Shaping a minibinder against a Sel1 repeat protein

The target was a Sel1 repeat family protein from Rhodobacterales, possibly a single domain of it.

Target sequence: MVLRLISSLLLINLASISYAGSECDHLAALEADPLSVSGPIRFEDLNAEMVIDACSEAIVTSQEKMERARFTLQRARGYFRAGNAAAAVNDLLVAYDLGYPAASFGLATAHFLGDGVEKNVSRAETLFLESYSEGVTWSARGLALLYSEVGSDLYDTEKSILWENKFNEEIN

Its site combined hydrophobic helical residues, including F105, F112, L113 and L145, with polar T109, R141, S148 and E164, and with loop residues such as D115 and V150. The binder had 70 residues.

Starting sequence: FIESVRRAARRLRRLVDEHEGALEELEQEAKDLLYEIARYLINGGTPTEELKAIQEEIFAAYEEVARRMA

Backbone model:
């Protein structure tokens, strides 16, 4: 009886760990993330509370650094969706410090838009270049948009066209 | 999305052309529209010729408001 109860509790715990990680991925996978393991979810389709809850559980129970980084990046999307840009940027910084390539894209986007941080196009440029070099093709789109921003110190239509062409050539 | 930003851009242009509304409010509205378009594009939106024209129209309105405020 005791051995059966211990085995049942272990199986329940393993299933909970697997479900939480899978749920985080199914709820919040980022299209731009080349390391995502599930179909992407558009920002407007995110359920903020469900994403934050599932990804928080997945972070706590994750056993691999890159898995934890993926879940942390995906939780940041939930925090953005909830309007908590400060918590979102904190999560992006954690995933970035873990070496997750898509976190550089997320931080670049935050600096480009001024979401949870002061708008800083030079910092965004640096981060987009970094994430592009790490295989995040969507950072080419980010750079194209950054260089097309009229009134910016970095405005450069030739660079914008070059980076948009790189994105279109590489995205498929 | 595109229909809502098209409508908002036309309203902004009209208000600027007719000298209606507070300049600070028109400036902020232009910034907010440009922000929303940039956010849409970075999140997977398609950069169509129509959307580019809308961005340019909003920015022209923004520049005119900025000139009047200087």
């Amino acid at each position: 009886m005791v051995l059966r109860l211990i085995s049942s509790l272990l199986l329940i715990n393993l299933a909970s760990i697997s479900y939480a990680g899978s749920e985080c991925d199914h709820l919040a996978a980022l299209e731009a993330d080349p390391l995502s393991v599930s179909g992407p979810i558009r920002f407007e389709d995110l359920n903020a509370e469900m994403v934050i809850d599932a990804c928080s559980e997945a972070i706590v129970t994750s056993q691999e650094k890159m898995e934890r980084a993926r879940f942390t990046l995906q939780r940041a999307r939930g925090y953005f969706r909830a309007g908590n840009a400060a918590a979102a940027v904190n999560d992006l910084l954690v995933a970035y410090d873990l070496g997750y390539p898509a976190a550089s894209f997320g931080l670049a986007t935050a600096h480009f838009l001024g979401d949870g941080v002061e708008k800083n196009v030079s910092r965004a440029e640096t981060l987009f270049l970094e994430s592009y070099s790490e295989g995040v093709t969507w950072s080419a789109r980010g750079l194209a948009l950054l260089y097309s921003e009229v009134g910016s110190d970095l405005y450069d239509t030739e660079k914008s066209i070059l980076w948009e062409n790189k994105f279109n050539e590489e995205i498929n | 999305f595109i229909e809502s930003v098209r409508r908002a851009a036309r309203r902004l242009r009209r208000l600027v052309d007719e000298h209606e509304g507070a300049l600070e409010e028109l400036e902020q509205e232009a910034k907010d529209l440009l922000y929303e378009i940039a956010r849409y594009l970075i999140n997977g939106g398609t950069p169509t010729e129509e959307l580019k024209a809308i961005q340019e129209e909003i920015f022209a309105a923004y520049e005119e408001v900025a000139r009047r405020m200087a």

From the binder's second helix, Y35 and R39 lay against target L113, L41 against L145, and I42 against F105, T109, R141 and L145. Binder loop residues G45 and P47 met target R141, and third-helix F59 met V150.

Every structure and outcome here was computed, and binding was never measured. Each variant was compared with the reference, the best design up to that point. Mutations always refer to the binder.

The combination R39→I and N43→F was predicted to be severely damaging. R39 had rested on target L113, while N43 had no regular partner. The variant could not be placed reliably, leaving the cause unclear.

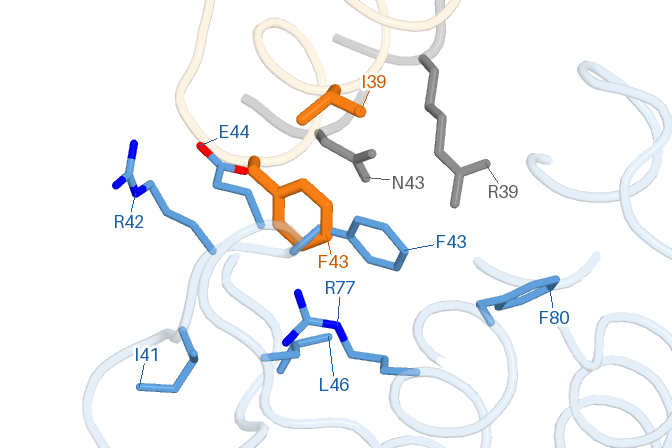
R39→I and N43→F laid onto the earlier pose near target R42, F43 and F80, with old side chains gray, new ones orange and target residues blue. Each close-up shows one of several predicted models, with close polar atoms joined by dashes; some don't hold up in repeat predictions, and the text doesn't count them.

With R39→D, L41→V and F59→G, the design underperformed badly in silico and had no dependable pose. Shortening the side chains that had covered target L113, L145 and V150 may have removed too much packing, and aspartate could have repelled nearby target D115.

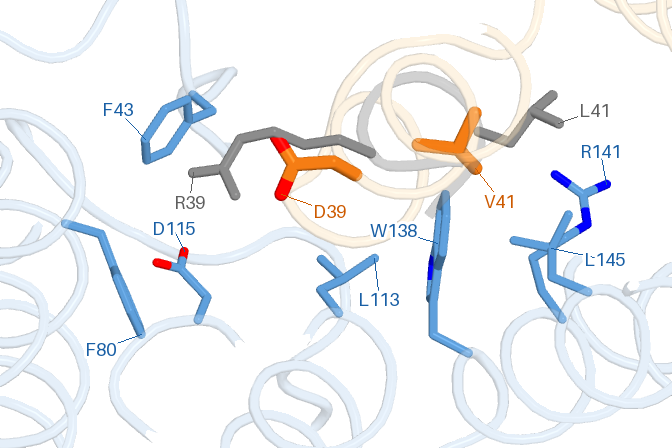
R39→D and L41→V with target L113, D115, R141 and L145.

A variant carrying A38→M, L41→F and I42→L was far inferior by the score. A38 had only grazed target F112, L113 and L145, beside the packing of L41 and I42. The replacements were all hydrophobic, yet no convincing complex emerged, suggesting that shape mattered too.

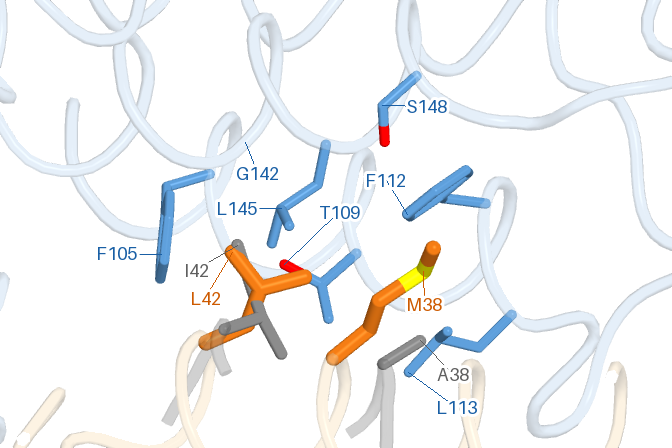
A38→M and I42→L with target F105, T109, F112 and L145.

Together, L41→H, G45→A and F59→W were expected to give a weaker binder. They altered the residues on target L145 and V150, and the glycine whose backbone hydrogen-bonded to R141. The pose became uncertain, so their effects could not be separated.

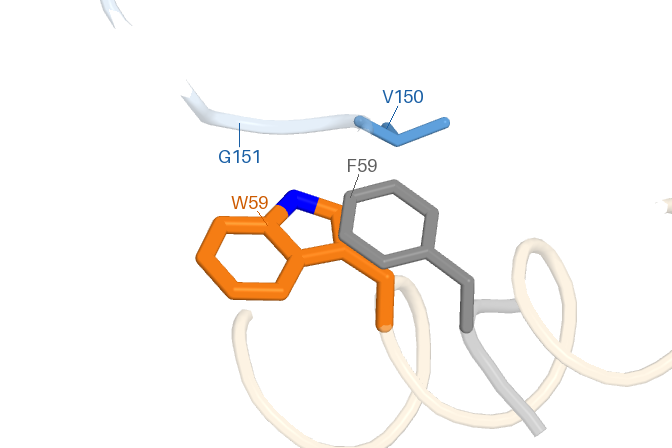
F59→W with target V150 and G151.

The modelled interface deteriorated with A38→V, I42→V and F59→V. The binder shifted, and V38 pressed against target F112, L113 and L145. However, V42 kept only target T109, and V59 scarcely reached V150. The gain at position 38 apparently did not offset these losses.

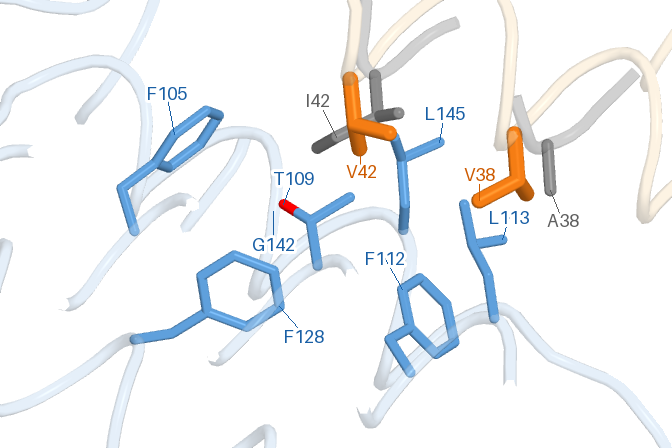
A38→V and I42→V with target F105, T109, F112 and L145.

Next came Y35→H, P47→Y and K52→R, which were predicted to be highly advantageous. H35 stayed on target L113 but lost the tyrosine's hydrogen bond to D115. Y47 reached target E164, where proline had touched R141, and position 52 remained without a steady partner. Elsewhere, binder L34 settled onto target V150 and A38 onto F112. Broader packing may explain the gain, though no mutation could be credited alone. All three entered the reference.

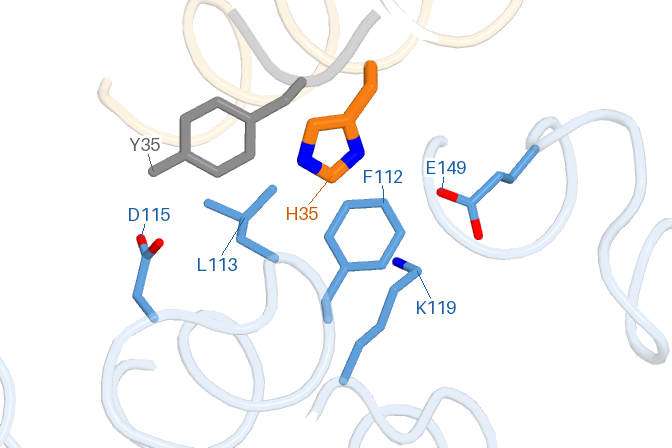
Y35→H with target F112, L113 and D115.

Q55→R, on its own, outperformed that reference in silico. The third-helix glutamine had made no lasting contact, whereas arginine hydrogen-bonded to target S148, probably helped by its longer reach. It was carried forward.

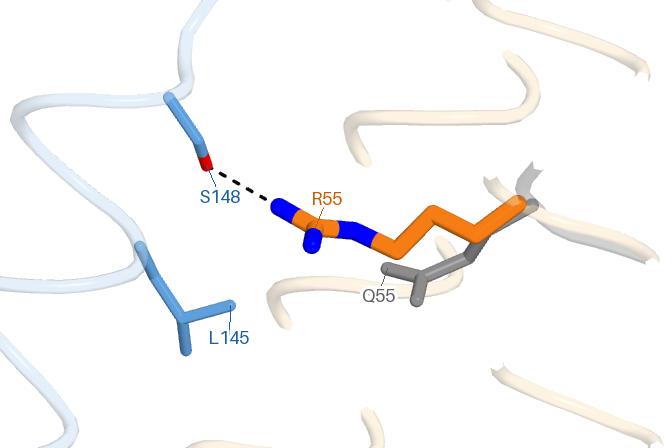
Q55→R with target L145 and S148.

Pairing A38→R with R39→I was expected to weaken binding greatly, and left no trustworthy pose. In the reference, A38 sat against target F112 and L145, while R39 lay on L113 and formed a salt bridge with D115. Isoleucine could not supply that charge, and arginine was probably awkward in the alanine's small hydrophobic space.

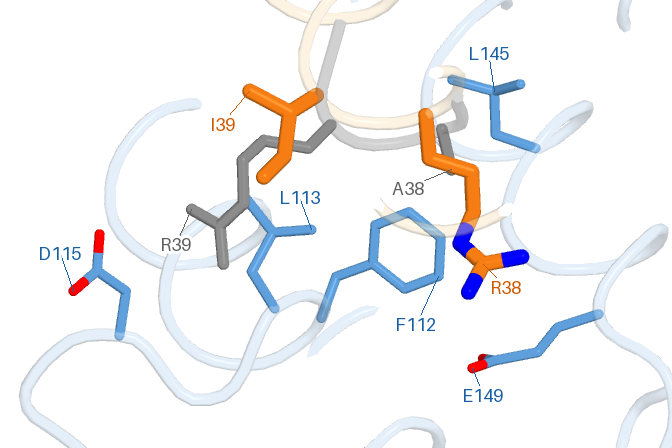
A38→R and R39→I with target F112, L113, D115 and L145.

R39→H alone was inferior by the score. Histidine kept target L113 and added F43, but the salt bridge vanished, although binder H35 now hydrogen-bonded to D115. Binder L34, A38 and Y47 also lost target V150, F112 and E164, respectively. Arginine's long, charged side chain seemed to help seat the whole binder.

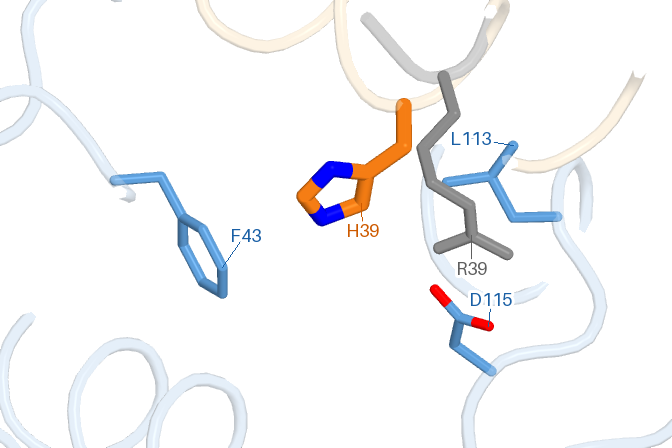
R39→H with target F43, L113 and D115.

The set A38→I, L41→Y and Y62→I was predicted to be very damaging, with no reliable placement. Binder A38 and L41 had shared target L145, and Y62 had covered V150. Enlarging both neighbours on L145 may have crowded the interface.

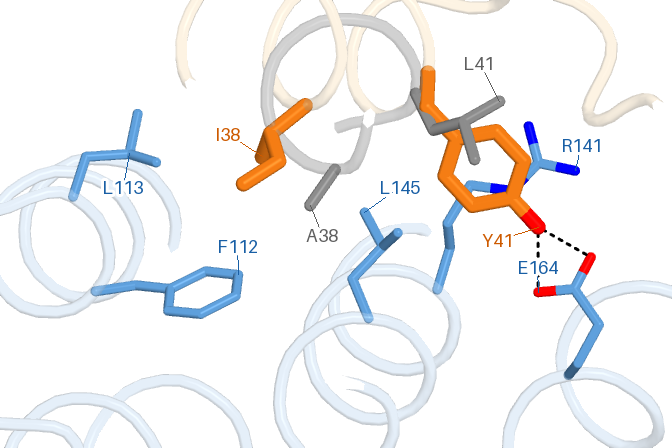
A38→I and L41→Y with target F112, L113, R141 and L145.

With I42→T, G44→D and F59→E, the modelled interface deteriorated sharply. The smaller, polar T42 held only target T109, losing F105, R141 and L145. D44 touched target R42 and W138 but brought its negative charge close to E31, while E59 still met V150. Lost hydrophobic packing and charge repulsion were both plausible causes.

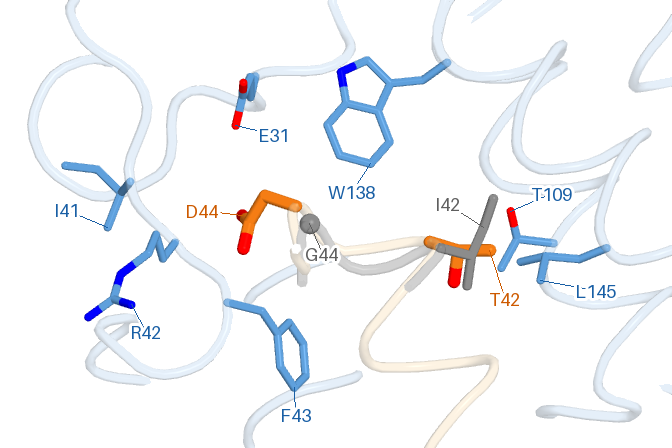
I42→T and G44→D with target E31, R42, T109, W138 and L145.

K31→R with Y62→K underperformed in silico. K31 had brushed target V150 and Y62 had packed against it, but neither replacement found a stable partner. Binder L34 also left V150, suggesting that the aromatic ring had helped secure this edge of the site.

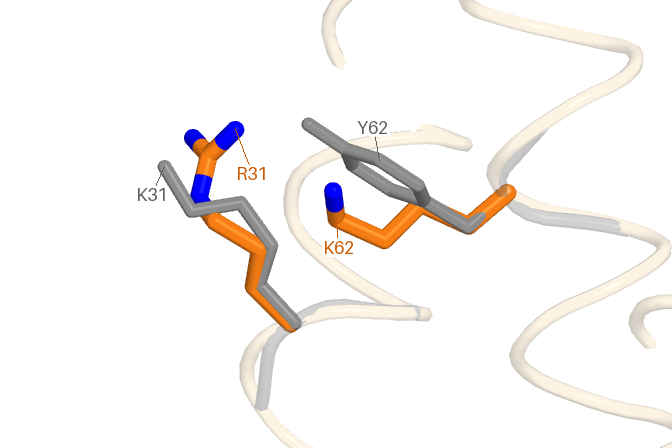
K31→R and Y62→K, with the old binder laid onto the new pose and no target residue close enough to draw.

The variant with R55→K and F59→Y was expected to be a much weaker binder. Yet K55 still hydrogen-bonded to target S148, and Y59 still lay on V150. Binder L34 lost V150 and I42 gained target F128, but the contacts did not explain so large a drop.

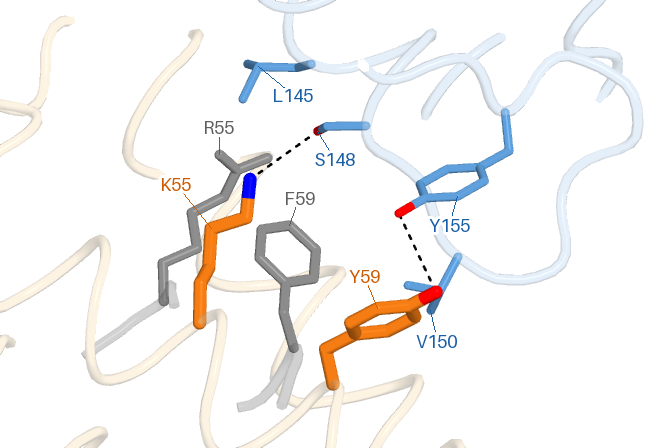
R55→K and F59→Y with target L145, S148, V150 and Y155.

L34→M with F59→V was superior by the score, and became the reference. Both positions touched target V150 before and after. Flexible methionine and compact valine may have fitted around it better, though neither was tested alone. F59→V had also appeared in a losing variant, so its effect remained uncertain.

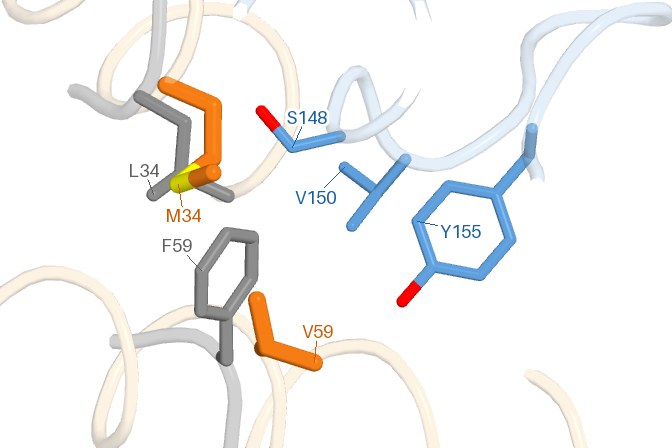
L34→M and F59→V with target S148, V150 and Y155.

Y47→L was predicted to be tolerated, with essentially no change. The tyrosine had lain against target R141 and E164, which the shorter leucine only skimmed. A new hydrogen bond from the backbone of binder L41 to target R141 may have compensated. The reference kept Y47.

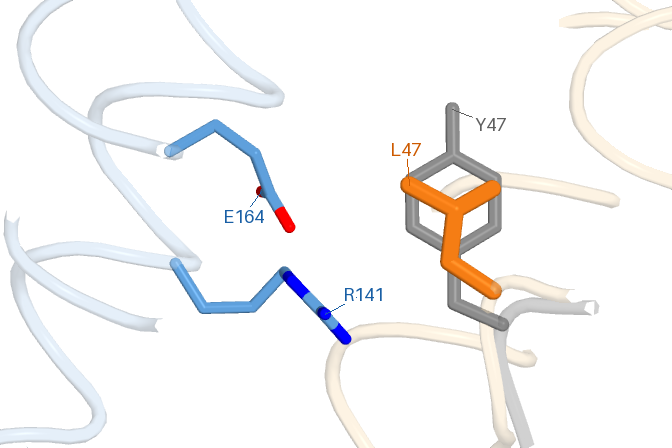
Y47→L with target R141 and E164.

A38→R, R39→K and E63→D together proved far inferior by the score. R38 kept target F112 and formed a salt bridge with E149, but left L145. K39 stayed on target L113 without bridging to D115, and D63 lost a marginal contact with Y155. The new salt bridge apparently could not replace what was lost.

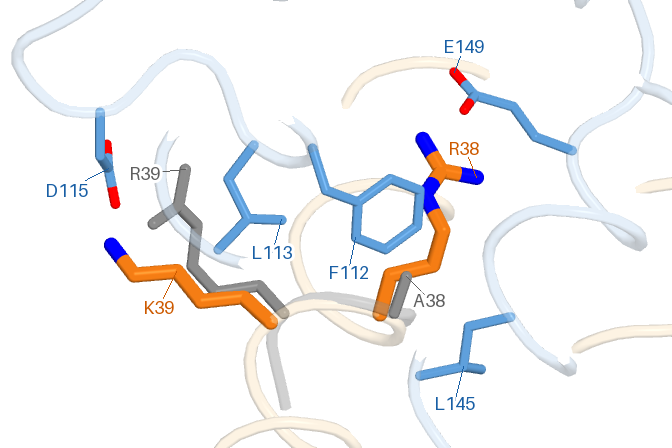
A38→R and R39→K with target F112, L113, D115, L145 and E149.

Combining H35→G, R39→M and V59→E was expected to weaken binding. Glycine gave up target L113, while methionine kept L113 but could not pair with D115. E59 remained on target V150, placing a charge against a hydrophobic residue. Any of these could have contributed.

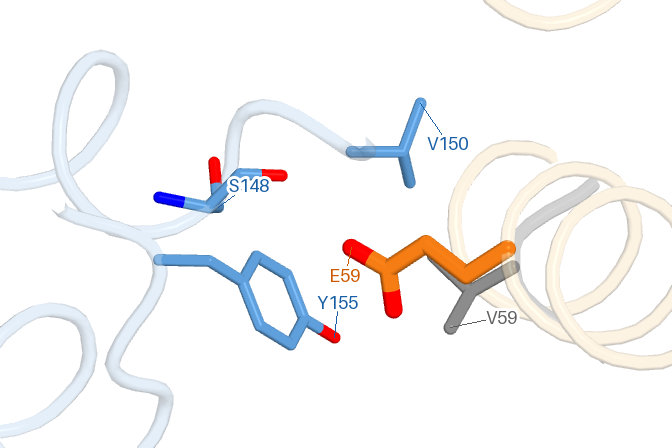
V59→E with target S148, V150 and Y155.

The best design overall carried L34→M, Y35→H, P47→Y, K52→R, Q55→R and F59→V. It far outperformed the start in silico, and its interface was predicted with confidence.

Final sequence: FIESVRRAARRLRRLVDEHEGALEELEQEAKDLMHEIARYLINGGTYTEELRAIREEIVAAYEEVARRMA

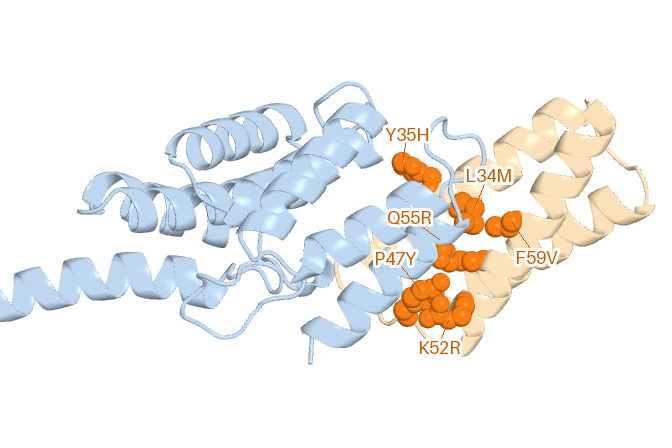
The final complex, with the target pale blue, the binder pale orange and side chains that differ from the start as orange spheres.

The predictions favored a closely fitted hydrophobic core on the binder's second helix: small A38 against target F112 and L145, L41 on L145, and I42 across F105, T109, R141 and L145. Every variant altering these positions fared worse, although each carried several mutations. Around the core, they favored H35 on target L113, and M34, V59 and aromatic Y62 around target V150. Binder position 47 accepted tyrosine or leucine.

The clearest evidence, from single mutations, favored two binder arginines: R39, lying on target L113 and pairing with D115, and R55, hydrogen-bonding to target S148. With the caution due to combined mutations, the predictions argued against bulk at binder positions 38 and 41, smaller side chains at 42, an acid near target E31, charges around target V150, and lysine in place of either arginine.